The binder covers a patch of loops on CpdA, a cyclic AMP phosphodiesterase from Alphaproteobacteria, where histidines and charged side chains lie beside hydrophobic ones.

Target: MRFVHLTDMHITADNQPLYGLPPGDRLQAAVDCINQDFTDIAFVVMTGDLVNRGTAPEYQYLREIVNSLNAPYYLLLGNHDGRSAFREIFPEVRVDNNGFVQFTFTVEDNYFIVLDTLDEGKVTGLLCRQRLDWLQTQLKACNGRDTYLFLHHPPLRLEGGLELAEMIFGKVKHLFFGHLHRPLHGSWRGIPITSQFSTLHQFVYKFGSKVMQGCHEPPTLGAVNLADGNVVVNPHAFLDDSPRFNLRSKVAMKASSPEELPPLDS

Starting binder, a helical miniprotein of 86 residues: SRFDRLMEELIEDLTEAAKKLKEQGNTEGHHILMDAADISNKAHKFGKAAGIEDYLDEAQEKLDEGNDEVSDAIKRIRELYEEILQ

Backbone model:
């Protein structure tokens, strides 16, 4: 089965620019790309920092954009989000018995768990006792299904993260998260982890540099394929407008420049 | 490590100063210091600091006259930031 991972769209009121970029237009471009080129997906998940200031007008604008998706979507909260305003504008999104935006869903034989790591008034994230108790209950209900987690904050140095690791070890196949504005691929305590570029602006990463900078490195969505217990993540540059061509064309193979490439429909 | 402890302290101090500005109704100053805390937290996940000097300068400029409490907090934050970069 297939799904798309988006993160850190930072929607502003009236599409106000951030770092010279229009957040609403950026998310709309991702939605248009998904509707056109990724029609065989079960859902789109958006791993927090949905809006920049956590206000009702920002969530109203977000709702207009994401409601144009042909596929179902799932939303969760990051440190830029506001839980009260989110629940006001998205009252259909499920919450746990304590009011945290945490829920589960099943697609075929795959079990998905969405966590709420928002610690309002702080940037660092939190899985408190109540959230971890809810998770323990959901893990007992996985019934041997392949299980995957979605959260905003990276599990590294997350308050409650060490207990999270103990609970999910041997049960969860992959964690998908946001926050970092970088395509991170690796493992955490033996568990595979993935994050994506923000749909908007990114952080510069280079070894040896002491201070991190911002940049406009092209955004990606994560095209995720789950098959036979395997997880394959393909980052897709949804703003790419480079020429497409027929790989079987000898004319295309021998072209001296991009302008000489024959169009696909010829 | 010492870097990790200093970064955690920096992020906490930024967040506390931002909270004080929010309680005072200074929404703009609150956002500036929360943005500084956010980029510092993200950079810290990569073992790095963030460039926050301009955030501290702008937050200082947005203070109401006589706000010695937050002004002193920003001064201490700047000293901690300089220590981190040494």

Every structure and every effect on binding here is computed, not measured. Each step makes substitutions in the running best, initially the starting binder, and only an improvement is carried forward.

Problem: Are A43->F, K45->Y and A49->T predicted to compromise binding?

Solution: No, they improve it and enter the running best. On helix 2, Y45 keeps the lysine's hydrogen bond to the target's L156 backbone and extends its packing from L180 to P154, L156, R157 and H179. F43 reaches target F203 as well as M212, while T49, in the following loop, preserves the backbone bonds to K210 and M212. Broader packing plausibly helps, though no substitution is tested alone.

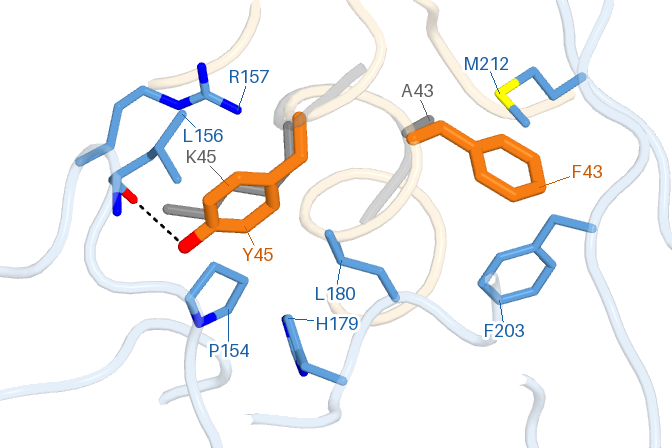
K45->Y and A43->F near target L156, L180, F203 and M212, with old side chains gray, new ones orange and target residues blue. Here and below, any dashes link polar atoms that lie close in one sampled model; some don't hold up in repeat predictions, and the text doesn't count them.

Problem: Do T15->W, Y45->I and Y55->W strengthen predicted binding?

Solution: No, it gets much weaker. I45 retains only target R157 and L180 and cannot make a side-chain hydrogen bond. Neither tryptophan finds a steady partner, whereas T15 on helix 1 rested against target K122 and Y55 on helix 3 bonded to target Y19.

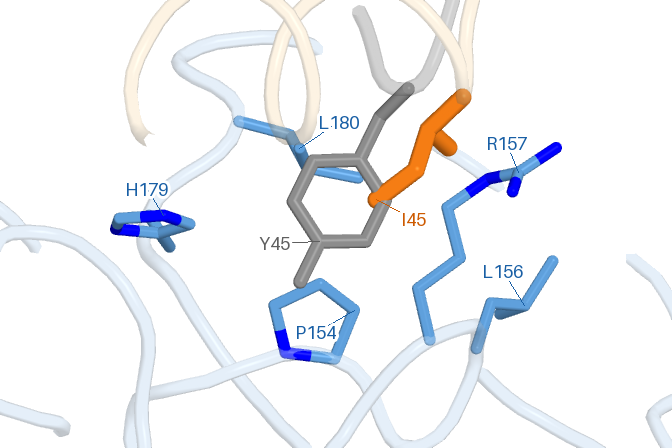
Y45->I beside target P154, L156, R157, H179 and L180.

Problem: Tell me whether the variant with I11->V, K42->N and Y55->I gains or loses predicted affinity.

Solution: It loses affinity. On helix 2, N42 bonds to target H179 but gives up the lysine's salt bridge to target D49 and its bond to H181, so the missing charge may matter. I55 drops the bond to target Y19, and position 11 only grazes the target either way.

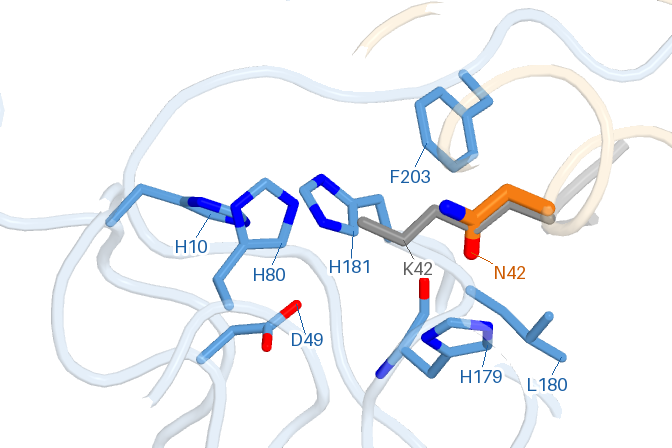
K42->N among target D49, H179, H181 and F203.

Problem: Could you say whether A37->T, K42->G and Y81->R are favourable for modelled binding?

Solution: No, they are very unfavourable. Glycine removes the salt bridge to target D49 and the packing on H179, and may also loosen helix 2. T37 touches target V123 just as alanine does, while position 81 on helix 4 has little contact to lose.

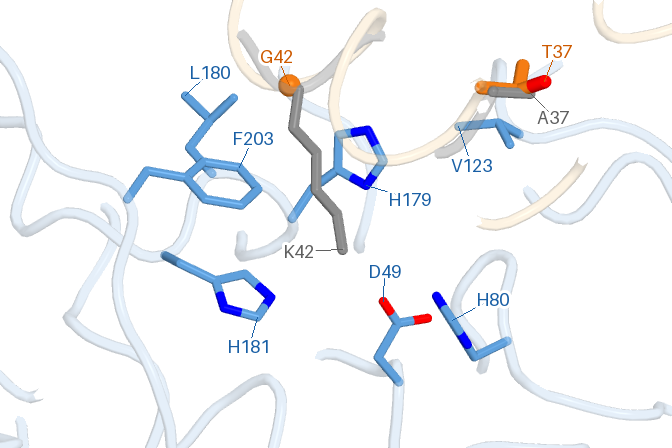
K42->G and A37->T near target D49, V123, H179 and F203.

Problem: What's the predicted binding verdict on K42->I, Y45->L and Y55->W?

Solution: Unfavourable, with far weaker binding. I42 packs against target H179, L180 and F203 but cannot pair with D49. L45 loses target H179, L180 and the bond to L156, and W55 merely brushes Y19. Hydrophobic contact seems a poor replacement for these polar links.

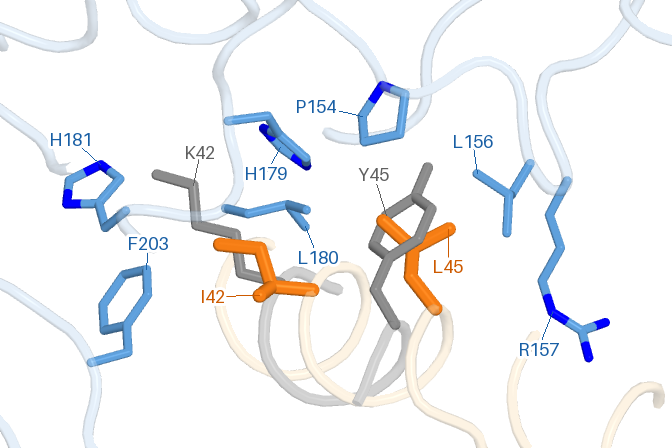
Y45->L and K42->I beside target L156, H179, L180 and F203.

Problem: Are H31->E, F43->I and T49->V expected to compromise binding?

Solution: Yes, severely. E31 on helix 2 gains a salt bridge to target R53, but I43 leaves F203 and M212, and V49 loses the backbone bonds to K210 and M212. Alanine and threonine both support those bonds, so the loop may have shifted.

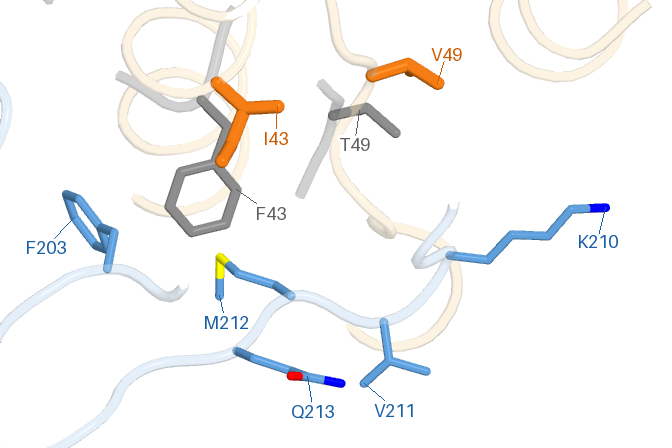
T49->V and F43->I near target F203, K210 and M212.

Problem: Do H31->E, A37->L and K48->Y strengthen computed binding?

Solution: No, it becomes far weaker, and the binder has no reliable placement. In the running best, K48 in the loop bonds to the backbone of target K206 and S209. Tyrosine may be unable to copy that, but there are no trustworthy new contacts to explain the result.

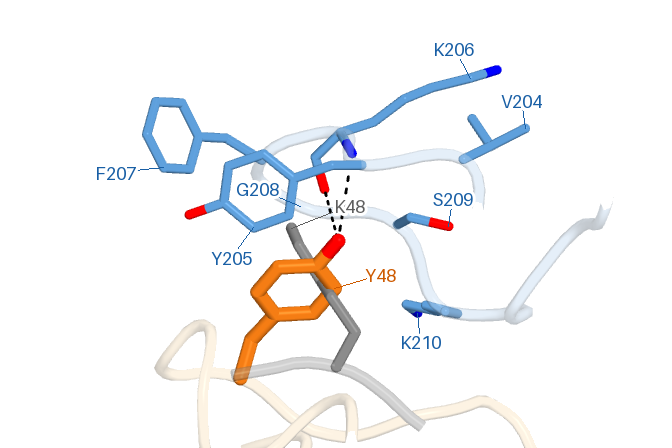
K48->Y beside target K206, S209 and K210.

Problem: Tell me whether H31->Y, N41->D and F43->A gain or lose predicted affinity.

Solution: They gain affinity and join the running best. Y31 lies against target R53, as histidine did, and D41 on helix 2 keeps the asparagine's contact with V123 and hydrogen bond to H179. A43 gives up target F203 but holds M212, so a ring there appears dispensable. Tyrosine can suit an arginine, and aspartate a histidine, but the contacts alone do not explain the gain.

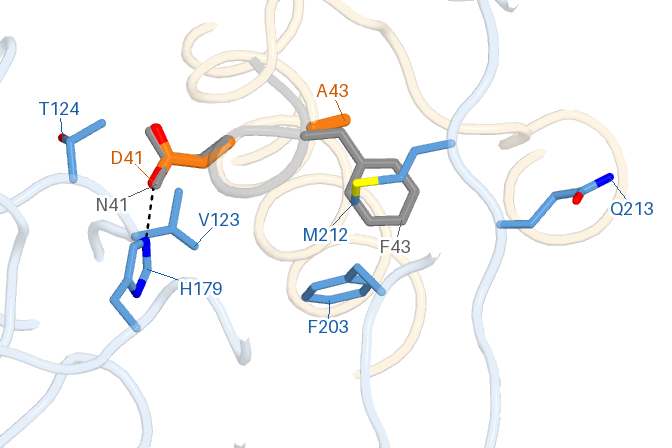
N41->D and F43->A near target V123, H179, F203 and M212.

Problem: Would you call M34->Q, A37->Q and D41->F favourable for predicted binding?

Solution: No, strongly unfavourable. Q34 gains a hydrogen bond to target R53, and Q37 stays on V123. F41 packs on target V123, T124 and H179 but forfeits the hydrogen bond to that histidine, while binder Y45 loses its bond to L156. The ring may crowd a site that suits something small and polar.

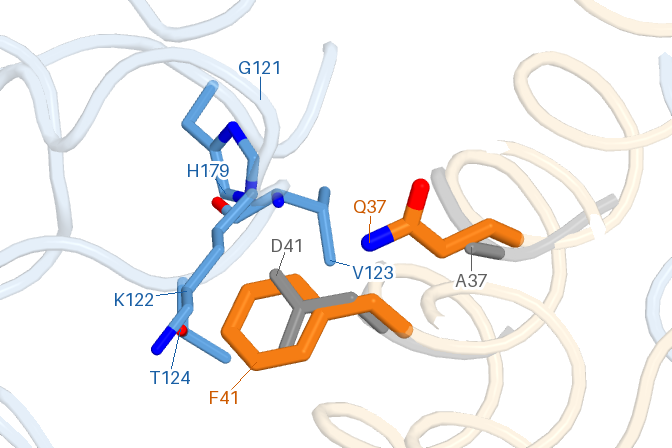
D41->F and A37->Q beside target V123, T124 and H179.

Problem: What's the computed verdict on Y31->E, A37->D and F46->K?

Solution: Unfavourable, with much weaker binding. F46, late in helix 2, nestles among target L180, R182, Y205 and M212. Lysine bonds to the L180 backbone but loses Y205 and brings positive charge near R182. D37 puts a charge against hydrophobic target V123. Either could outweigh the salt bridge that E31 makes with target R53.

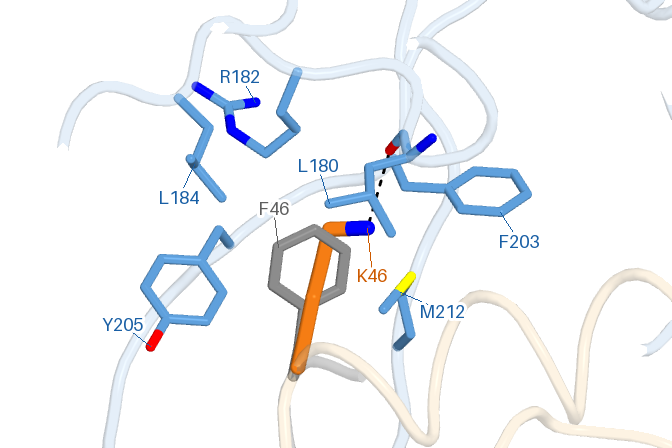
F46->K among target L180, R182, Y205 and M212.

Problem: Are D38->L, A43->K and K48->I predicted to compromise binding?

Solution: Yes, greatly, and no dependable bound arrangement emerges. Leucine and isoleucine cannot reproduce the side-chain bonding of D38 to target N79 and H80, or of K48 to the K206 and S209 backbone. That is a plausible cause, although K43 also puts a charge where alanine met target M212.

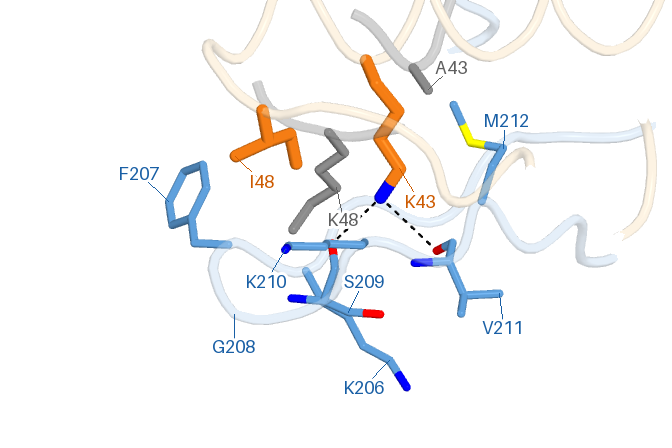
K48->I and A43->K near target K206, S209, K210 and M212.

Problem: Do A37->M, D41->N and Y45->F strengthen modelled binding?

Solution: No, it gets weaker. M37 and N41 keep their predecessors' contacts. F45 still packs on target P154, L156 and L180 and adds L184, but loses R157, H179 and the backbone bond to L156. This suggests that the tyrosine's hydroxyl contributes along with its ring.

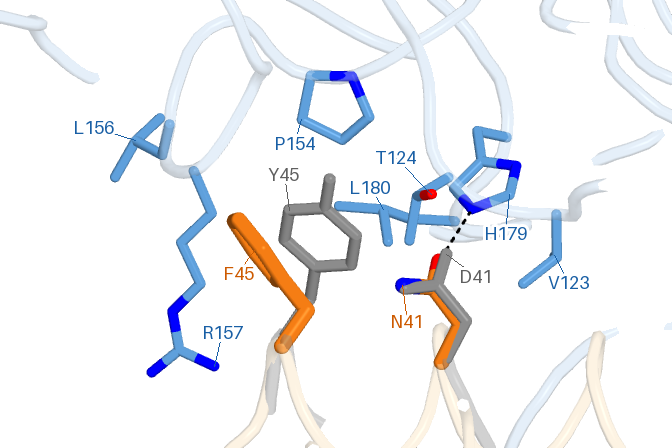
Y45->F and D41->N beside target V123, L156, H179 and L180.

Problem: Tell me whether the variant with D4->Y, D38->V and Y45->M gains or loses expected affinity.

Solution: It loses a great deal. Y4 on helix 1 finds target R157, but V38, though touching H80 and V123, makes neither of the aspartate's hydrogen bonds. M45 keeps only target P154 and L180. The new packing apparently cannot compensate.

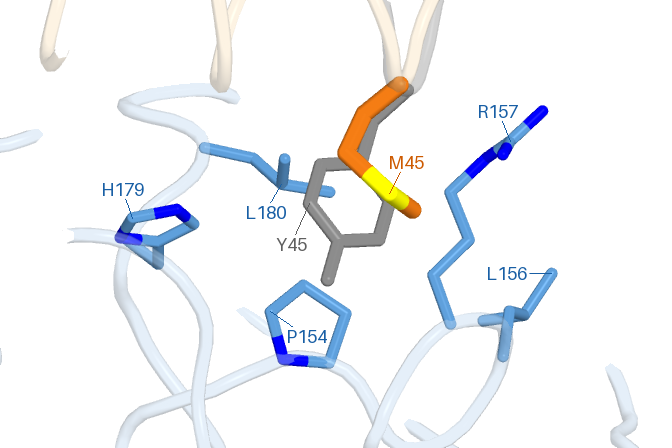
Y45->M beside target P154, L156, R157, H179 and L180.

Problem: Could you say whether M34->L, D38->E and H44->Y are favourable for predicted binding?

Solution: No, highly unfavourable. L34 gains packing on target V123, and Y44 rests on R157 like the histidine before it. The longer E38 still bonds to target H80 but loses N79 and approaches target D49, where like charges probably repel.

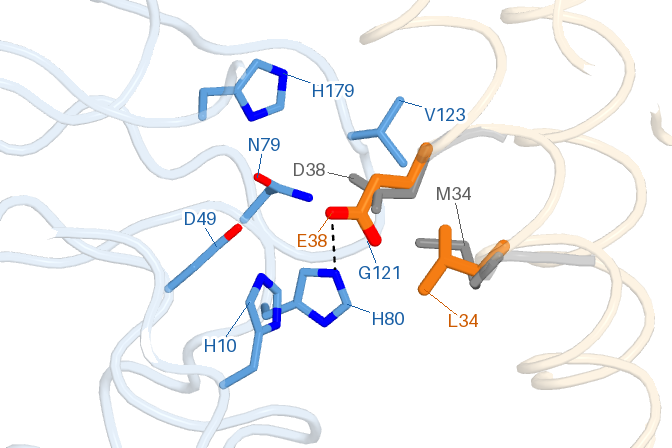
D38->E and M34->L near target D49, N79, H80 and V123.

Problem: What's the modelled verdict on M34->R, K42->Y and Y45->M?

Solution: Unfavourable, with far weaker binding and no credible docking position. The substitutions remove both the charge that pairs with target D49 and the ring and hydroxyl that engage L156, though their individual effects cannot be separated.

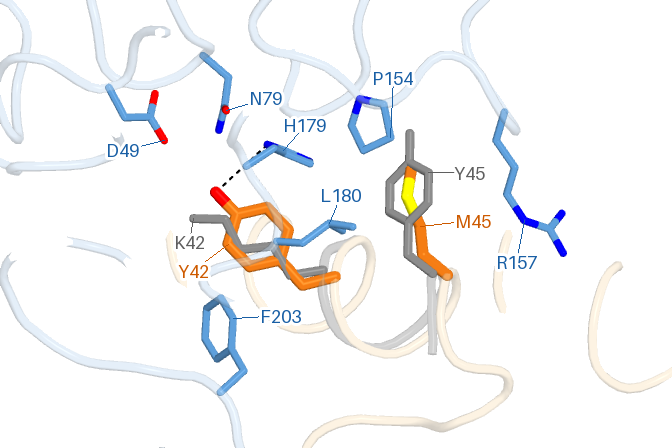
K42->Y and Y45->M near target D49, P154, H179 and L180.

The best design overall comes from step 8 and differs from the start by H31->Y, N41->D, K45->Y and A49->T. It is predicted to bind far better than the start, with a confidently modelled interface.

Final binder: SRFDRLMEELIEDLTEAAKKLKEQGNTEGHYILMDAADISDKAHYFGKTAGIEDYLDEAQEKLDEGNDEVSDAIKRIRELYEEILQ

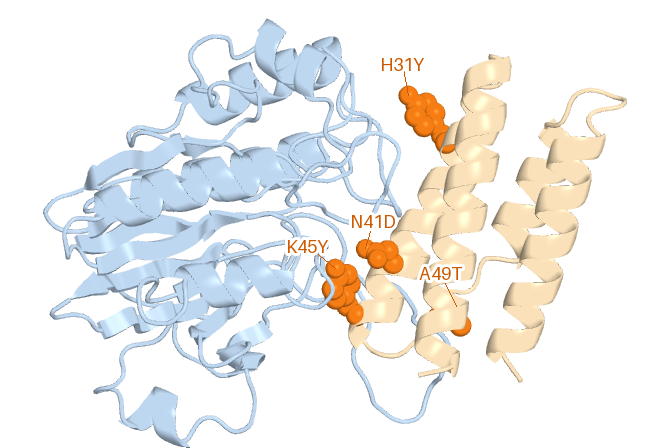
The whole final complex, with the target pale blue, the binder pale orange and side chains that differ from the start as orange spheres.

The predictions favour an interface carried by helix 2 and the loop after it, although grouped substitutions make each preference an inference. At the polar centre, they favour a short aspartate at binder position 38 for target N79 and H80, a small hydrogen-bonding residue at 41 for H179, and lysine at 42 for target D49. Binder Y31 and D35 meet target R53.

Further along, they favour tyrosine at 45, which both packs and bonds to the L156 backbone, and phenylalanine at 46 against target L180, R182, Y205 and M212. Binder K48 and T49 hold the target's backbone between K206 and M212, and alanine suffices at 37 and 43.

The changes to avoid, by these predictions, are trading the hydrogen bonds at 38, 41, 42, 45 or 48 for hydrophobic bulk, putting charge at 46, and extending an acid towards target D49.